# Designing a nanobody against a Mut7-C RNase domain protein

The target was a bacterial Mut7-C RNase domain-containing protein, and the binder a 125-residue nanobody. Every structure and every effect on binding described here was computed, and none was measured.

Target sequence: MSKADVHKKKGFIADAMLGRLARWMRFLGYDVLYCRDIDDRELVRTARAEDRILLTRDRELTKRFSVSHLLIRSEDVREQLKEVLSAFPGDRSERRCMQCNTPIRDIRKREVEGLVPEYVYLHNSRFQQCPRCGRIYWEGSHTENISRLLRELGGDLEMD

Starting nanobody: QVQLQESGGGLVQPGGSLRLSCAASGLFNDTLAMGWFRQAPGKEREFVAMILFLDDGTDYADSVKGRFTISRDNGKNTVYLQMDSLKPEDTAVYYCAASTEFYSTFYYPEFYDSWGQGTQVTVSS

Co-folded model of the target and the binder:
């Protein structure tokens, strides 16, 4: 009996120049490591050791080291996200903390009282929290606009 | 940390225009949003405008809508505030700010983790 139908989601590691991409990928539900102070050898070593796809714009790095990678062509983070969504559309799960890469969880509004500014608390009804660092997330016009944009980018890649 | 340097302030007559610039250096690759705040003597620092780098989404204080425009250069670490139809009430020190975190709103100073030193704008008749 084959167990091959359990589809493993790819993990990623981003080079120092792709910090914005890494954070938005986490927002989308991708598992992405990022450290801005990491050098090329440590970047590649970590990618290999953890079986992660290396995200980089550095073509020479990919020539010097044999590593699973995606070469990011655009300088624009929106286009970079489209490149990732095109190459790895099925490797997302729940939204992750943009700072620490941990899946975020729903939290009841009463449990948020005192943990965010009062104006945030009074004007929002739904909250999520990173269980590792405690960062609180809530919805607003920017999150709605970004969610719409991301659906459009993902929808452009889906078969009808 | 990203380092921010404002420029373009000065003395202008009512109805005039100025263009402020904010150059970012250092750890800019982590920056998700930039904005402008202002502070008049004896008052709290107040929100003016912001731009989110993912979608170029903007927001403005009601007092400046239609008169001020925030923009950024593609590929450069510079954000601008075009200020038209200036009024004496716009006299303040203008601060550039940046955030390495995403919030659903960027209207409040505590959501920004880097600040410039400010540039004076004076609108006098």
């Amino acid at each position: 009996m084959s167990k091959a139908d359990v589809h493993k989601k790819k993990g990623f590691i981003a080079d120092a120049m792709l910090g914005r991409l890494a954070r938005w990928m986490r927002f989308l539900g991708y598992d992405v490591l990022y450290c801005r102070d990491i050098d090329d050898r440590e970047l590649v070593r970590t990618a290999r050791a953890e079986d992660r796809i290396l995200l980089t714009r550095d073509r020479e790095l990919t020539k010097r080291f044999s590593v699973s990678h995606l070469l990011i062509r655009s300088e624009d983070v929106r286009e970079q996200l489209k490149e990732v969504l095109s190459a790895f559309p099925g490797d997302r799960s729940e939204r992750r903390c943009m700072q620490c890469n941990t899946p975020i969880r729903d939290i009841r509004k009463r449990e948020v009282e005192g943990l965010v500014p009062e104006y945030v608390y009074l004007h929002n009804s739904r909250f999520q929290q990173c269980p590792r660092c405690g960062r609180i997330y809530w919805e607003g016009s920017h999150t709605e606009n970004i969610s719409r944009l991301l659906r459009e980018l993902g929808g452009d890649l889906e078969m009808d | 940390q990203v380092q921010l340097q404002e420029s373009g302030g000065g003395l202008v007559q009512p109805g005039g225009s100025l263009r402020l610039s904010c150059a970012a250096s250092g750890l800019f690759n982590d920056t998700l949003a930039m904005g402008w705040f202002r502070q008049a003597p004896g008052k709290e620092r107040e929100f003016v405008a912001m731009i989110l780098f993912l979608d170029d989404g903007t927001d403005y204080a009601d007092s400046v809508k239609g008169r001020f425009t925030i923009s950024r250069d593609n590929g450069k670490n510079t954000v601008y505030l075009q200020m038209d139809s200036l009024k004496p009430e716009d006299t303040a020190v203008y601060y550039c700010a940046a955030s390495t975190e995403f919030y659903s709103t960027f209207y409040y100073p505590e959501f920004y983790d880097s600040w410039g030193q400010g540039t004076q704008v004076t609108v006098s008749s």

Numbering runs sequentially along each chain and follows no antibody scheme. The target's site included an arginine-rich patch (R20, R23, R36), a largely hydrophobic surface (W24, I146, L149), and a strand running from R135 to W138. Each trial swapped residues in the binder's CDR loops and was compared with the reference, the best design so far, initially the starting nanobody.

## Trial 1: N29G, D30P, F106L

In CDR1, D30 formed salt bridges with target R23 and R36 and hydrogen-bonded to Y34, while N29 grazed the target around A16 and R20. In CDR3, F106 just reached target H142. With N29G, D30P and F106L swapped in, the nanobody ended up a far weaker predicted binder.

It could not be placed reliably on the target. Proline removes aspartate's charge and constrains the backbone, a plausible cause, although the swaps were not separated.

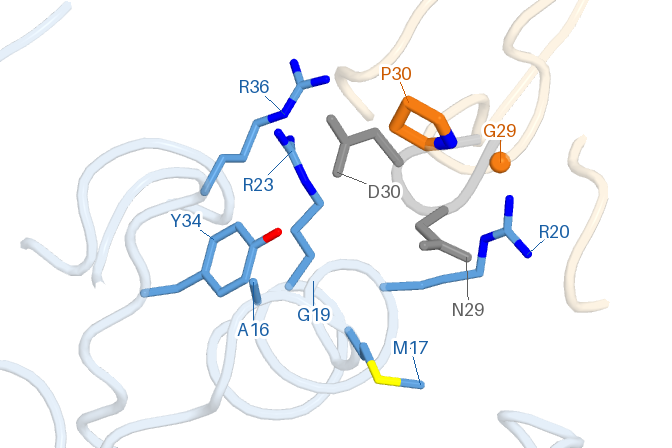
D30P and N29G near target R20, R23, Y34 and R36, with old side chains gray, new ones orange and target residues blue. Throughout, dashed lines are the polar contacts of just the one model drawn; a bond that most other predictions lack is treated as absent in the text.

## Trial 2: L52A, L54F, G57Q

In CDR2, L52 and L54 rested against target W24 and I146, with L54 also reaching L81 and L149. G57 skimmed target H142. Once L52A, L54F and G57Q were considered, binding was expected to fall sharply.

No dependable pose emerged. Shrinking one leucine while enlarging the other may have spoiled the hydrophobic fit.

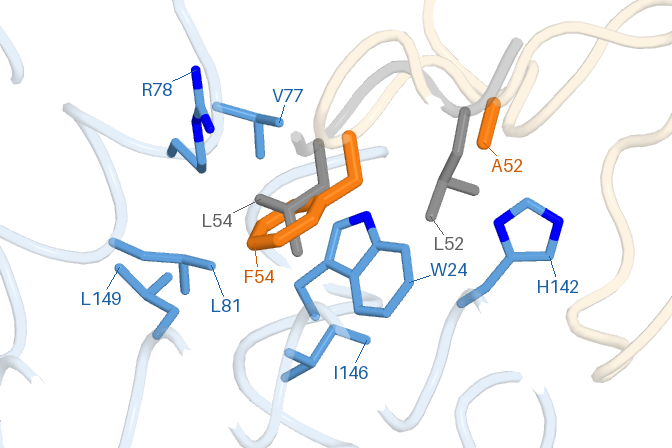
L54F and L52A beside target W24, L81, I146 and L149.

## Trial 3: F53Y

F53, in CDR2, lay against target R20. Introducing F53Y was predicted to leave binding about the same.

Tyrosine kept that contact, and its hydroxyl apparently added little. The reference stood.

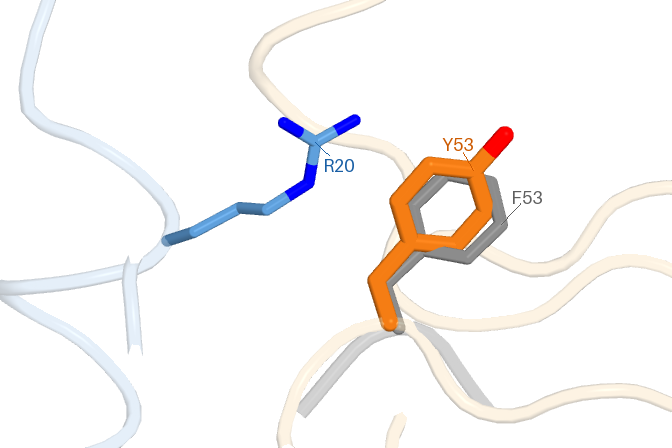
F53Y beside target R20.

## Trial 4: F28L

F28, in CDR1, leaned on target R20 and hydrogen-bonded to it through the backbone. In the presence of F28L, modelled binding appeared essentially unaffected.

Leucine lost the side-chain contact but kept the backbone bond, suggesting that the ring was dispensable. The swap was not kept.

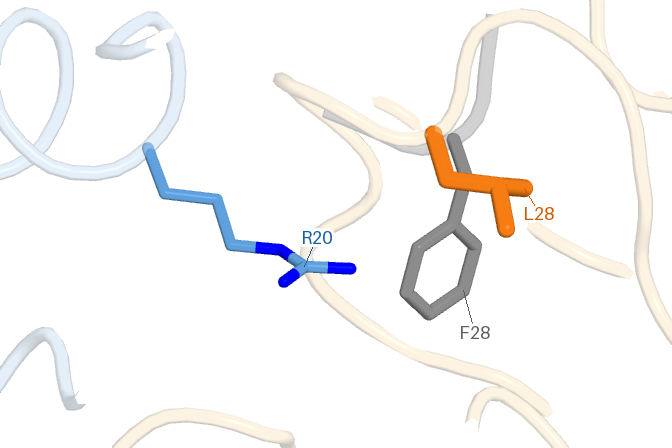
F28L beside target R20.

## Trial 5: F106M

Next came F106M alone, at the CDR3 position that only brushed target H142. The predicted call was greatly enhanced binding, and this design became the reference.

M106 had no persistent target contact. Elsewhere, binder N29 gained a hydrogen bond to the backbone of target A16 and binder D30 met target G19, while some other contacts disappeared. A flexible methionine may have let the loops settle differently, but the contacts did not explain so large a gain.

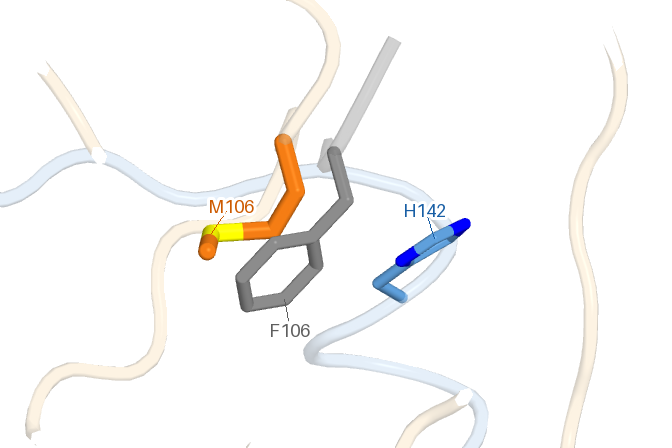
F106M with target H142.

## Trial 6: F28V, N29R, Y108F

F28 lay on target R20, N29 engaged A16, M17 and the backbone of G19 and R20, and Y108 in CDR3 touched target P117. Swapping in F28V, N29R and Y108F gave predicted binding much like that of the reference.

V28 and R29 retained backbone bonds to target R20. R29 lost target A16, whereas F108 additionally reached Y119 and V120. Gains and losses may have cancelled, and none of the swaps was kept.

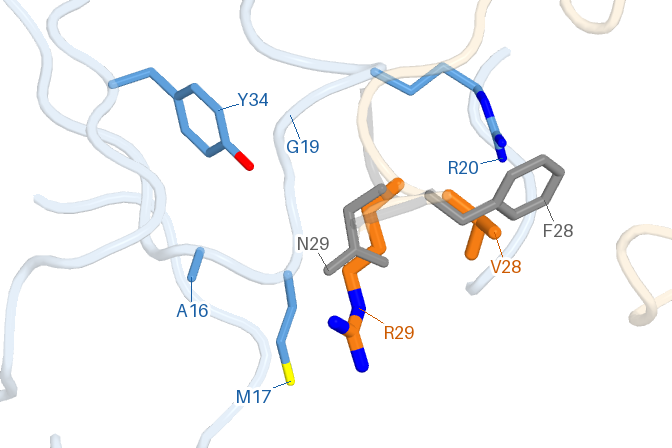
N29R and F28V near target A16, M17, G19 and R20.

## Trial 7: F53S, D55F, Y108K

F53 covered target R20, its CDR2 neighbour D55 lightly touched R78 and L149, and Y108 met P117. With F53S, D55F and Y108K considered together, binding was expected to drop steeply.

The complex had no trustworthy arrangement. Serine offers little surface to an arginine, and lysine is a poor substitute for a ring against proline, but the bulky F55 could also have contributed.

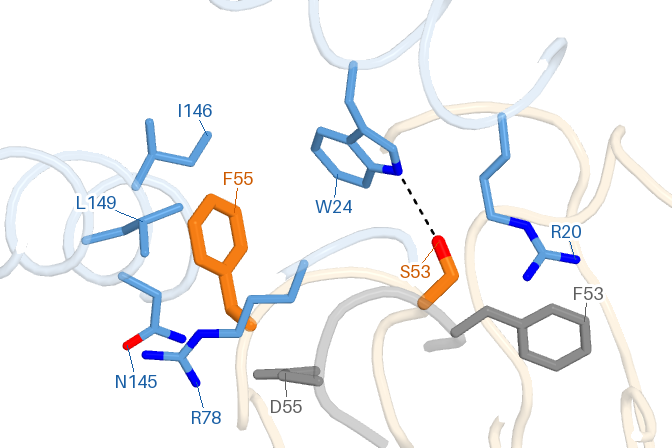
D55F and F53S near target R20, W24, R78 and L149.

## Trial 8: F28Y

F28 still met target R20 through both ring and backbone. Introducing F28Y left predicted binding roughly level.

The tyrosine lay against target R36 instead, and binder N29 lost its hold on target A16. Position 28 again seemed tolerant, and the reference was unchanged.

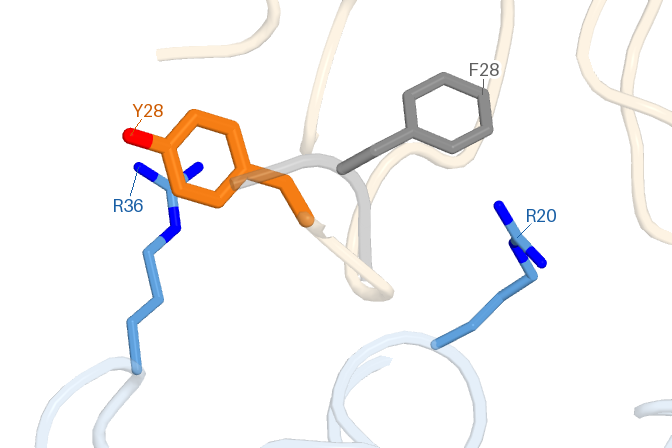
F28Y with target R20 and R36.

## Trial 9: L52Q

L52 sat against target W24 and I146. In the presence of L52Q, predicted binding appeared greatly diminished.

Glutamine lost target W24 and only grazed I146. Because this swap came alone, it pointed directly to position 52: a polar amide probably could not replace leucine on this hydrophobic surface.

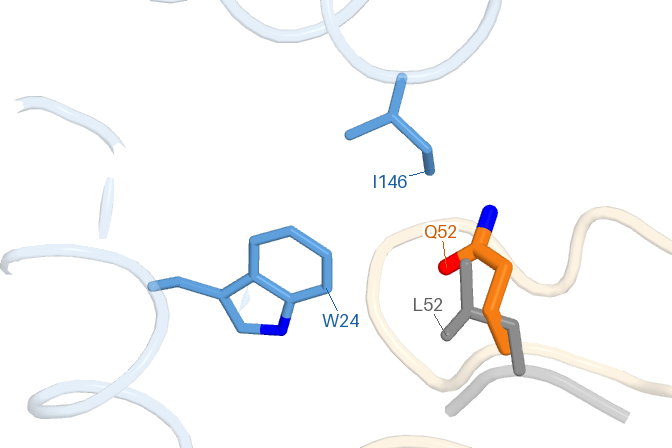
L52Q beside target W24 and I146.

## Trial 10: N29T, L54F, Y103L

This trial combined N29T, L54F and Y103L. N29 bonded to target A16, L54 nestled among W24, R78, I146 and L149, and Y103 in CDR3 lay on Y137 and W138. The prediction was much reduced binding.

T29 kept only its backbone bond to target R20. F54 reached target V77 and L81 but lost I146, and L103 left the strand for W24 and H142. The new contacts evidently did not compensate, though no single swap could be blamed.

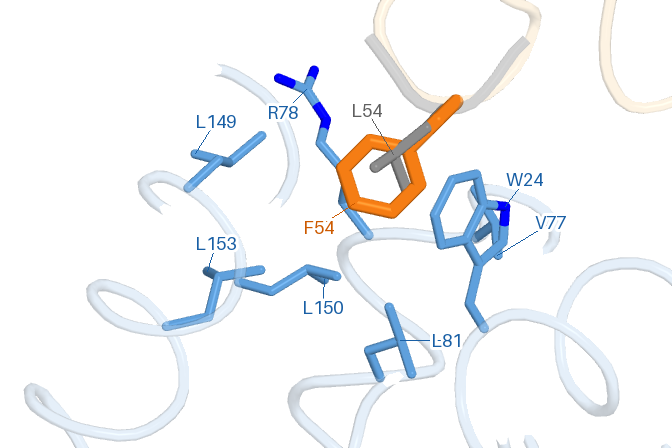
L54F among target W24, V77, R78, L81 and L149.

## Trial 11: L54K

L54 occupied the hollow lined by target W24, R78, I146 and L149. With L54K swapped in, the nanobody became a much weaker binder in the prediction.

No credible pose remained. Lysine would bring a positive charge into hydrophobic surroundings and close to target R78, both likely unfavorable.

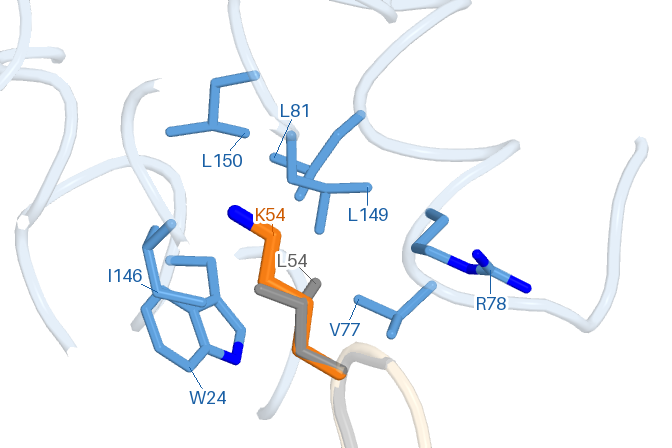
L54K laid onto the earlier design's pose, near target W24, R78, I146 and L149.

## Trial 12: D30P, Y108L, F111M

D30 paired with target R23 and R36. In CDR3, Y108 touched target P117, and F111 touched P117 and W138. Once D30P, Y108L and F111M were considered, binding was expected to decrease greatly.

As in the earlier trial containing D30P, the pose was uncertain. Loss of the acid was again a suspect, as was removal of the aromatic rings around target P117.

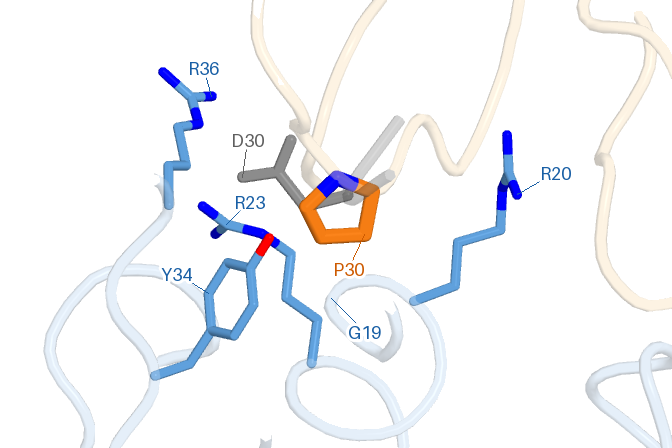
D30P laid onto the earlier design's pose, near target R23, Y34 and R36.

## Trial 13: F28Y, F53L, E101D

F28 and F53 both contacted target R20. E101, in CDR3, touched target Q99, formed a salt bridge with R135 and hydrogen-bonded to Y137. Introducing F28Y, F53L and E101D raised predicted binding, and all were carried into the new reference.

Y28 kept the backbone bond to target R20, and L53 still lay against that arginine. D101 preserved the polar contacts and also rested on target Y137, while binder D30 regained a backbone bond to target R23. F28Y alone had been neutral, so the shorter acid or the leucine may have mattered more, but neither was isolated.

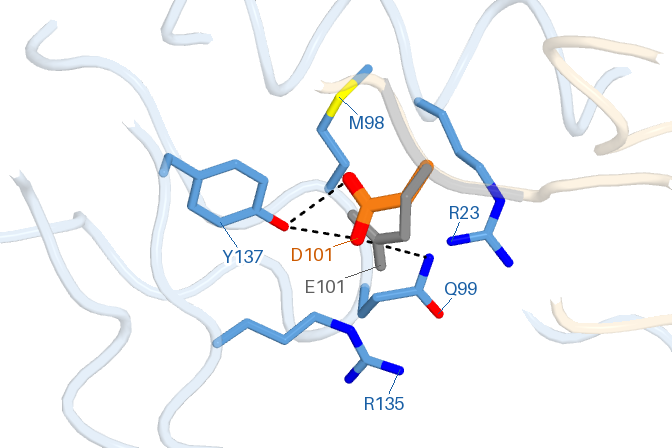
E101D near target Q99, R135 and Y137.

## Trial 14: G57S, F102Y, S104G

G57 had no lasting target contact. In CDR3, F102 sat among target W24, F27, M98, H142, T143 and I146, and S104 touched W138. In the presence of G57S, F102Y and S104G, modelled binding appeared enhanced, and this design became the reference.

S57 stayed clear of the target, Y102 retained W24, H142 and I146, and G104 skimmed H142. New backbone hydrogen bonds linked binder L54 to target R78 and binder Y103 to target H142. Glycine's flexibility may have helped CDR3 settle, although the credit belonged to the set.

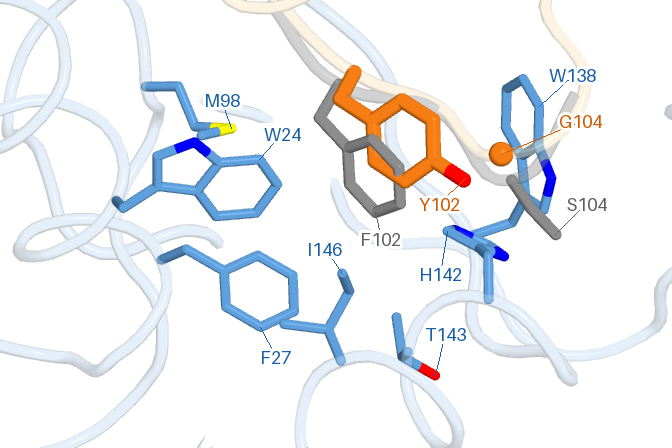
F102Y and S104G near target W24, W138, H142 and I146.

## Trial 15: D30G, G104F, F111Y

The swaps here were D30G, G104F and F111Y. D30 bridged target R23 and R36, G104 lay just within reach of H142, and F111 contacted P117 and W138. The computed call was far weaker binding.

G30 lost the salt bridges, and binder R72 now sat near the like-charged target R20. F104 met target G140, Y111 kept its partners, and the backbone bonds gained in trial 14 vanished. Lost charge pairing and added bulk at 104 were both plausible causes.

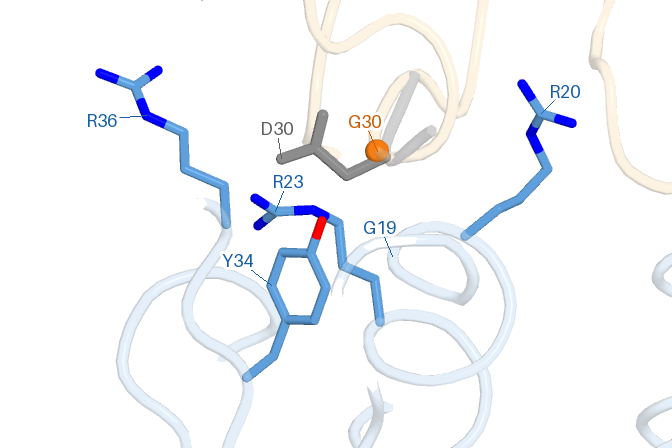
D30G near target R20, R23, Y34 and R36.

## Trial 16: N29F, D30E, T31I

In CDR1, N29 hydrogen-bonded to the backbone of target A16, D30 paired with R23 and R36, and the T31 backbone bonded to R20. Swapping in N29F, D30E and T31I produced a weaker predicted binder.

E30 kept the salt bridges and I31 the backbone bond, but F29 lost target A16. The bonds from binder L54 to target R78 and binder Y103 to target H142 also disappeared. Retaining the acid may explain why the decline was milder than with proline or glycine at 30.

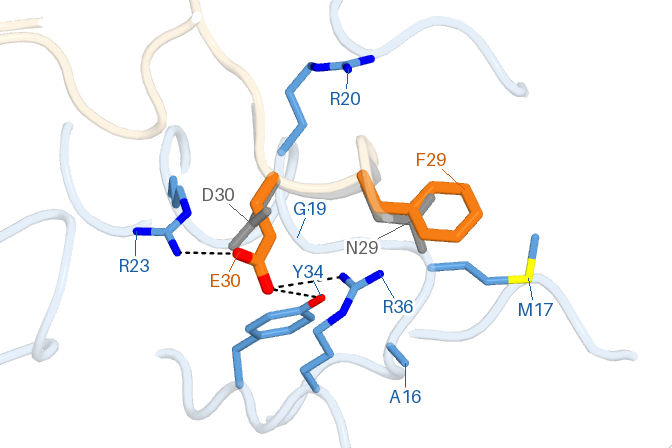
D30E and N29F near target A16, R23, Y34 and R36.

## The best design and what the target wants

The design from trial 14 was the best overall, carrying F28Y, F53L, G57S, E101D, F102Y, S104G and F106M. Its interface was modelled with confidence, and its predicted binding was far better than that of the starting nanobody.

Final nanobody: QVQLQESGGGLVQPGGSLRLSCAASGLYNDTLAMGWFRQAPGKEREFVAMILLLDDSTDYADSVKGRFTISRDNGKNTVYLQMDSLKPEDTAVYYCAASTDYYGTMYYPEFYDSWGQGTQVTVSS

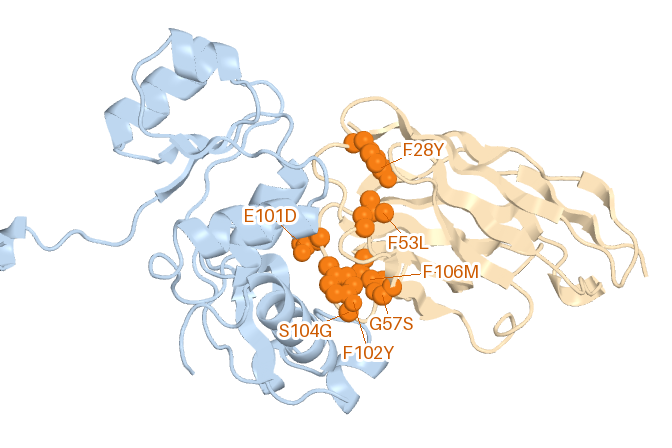
The whole final complex, with the target pale blue, the binder pale orange and side chains that differ from the start as orange spheres.

In CDR1, the predictions favored an acid at binder position 30 facing target R23 and R36, with N29 bonding to A16 and the loop backbone holding R20. Position 28 accepted several side chains. In CDR2, they favored leucines at 52 and 54 on the hydrophobic surface around target W24, and a leucine or aromatic ring at 53 against R20.

In CDR3, the favored design placed an acid at 101 against target R135, tyrosine at 102 beside W24 and H142, tyrosine at 103 along the strand, and aromatics at 108 and 111 around P117. It had glycine at 104 and methionine at 106, the latter being the only swap predicted to help on its own.

The clearest things to avoid were glutamine at binder position 52 and lysine at 54, each sharply lowering predicted binding alone. Removing the acid at 30, or placing phenylalanine at 54 or 104, also accompanied large predicted losses, though only in combination with other swaps.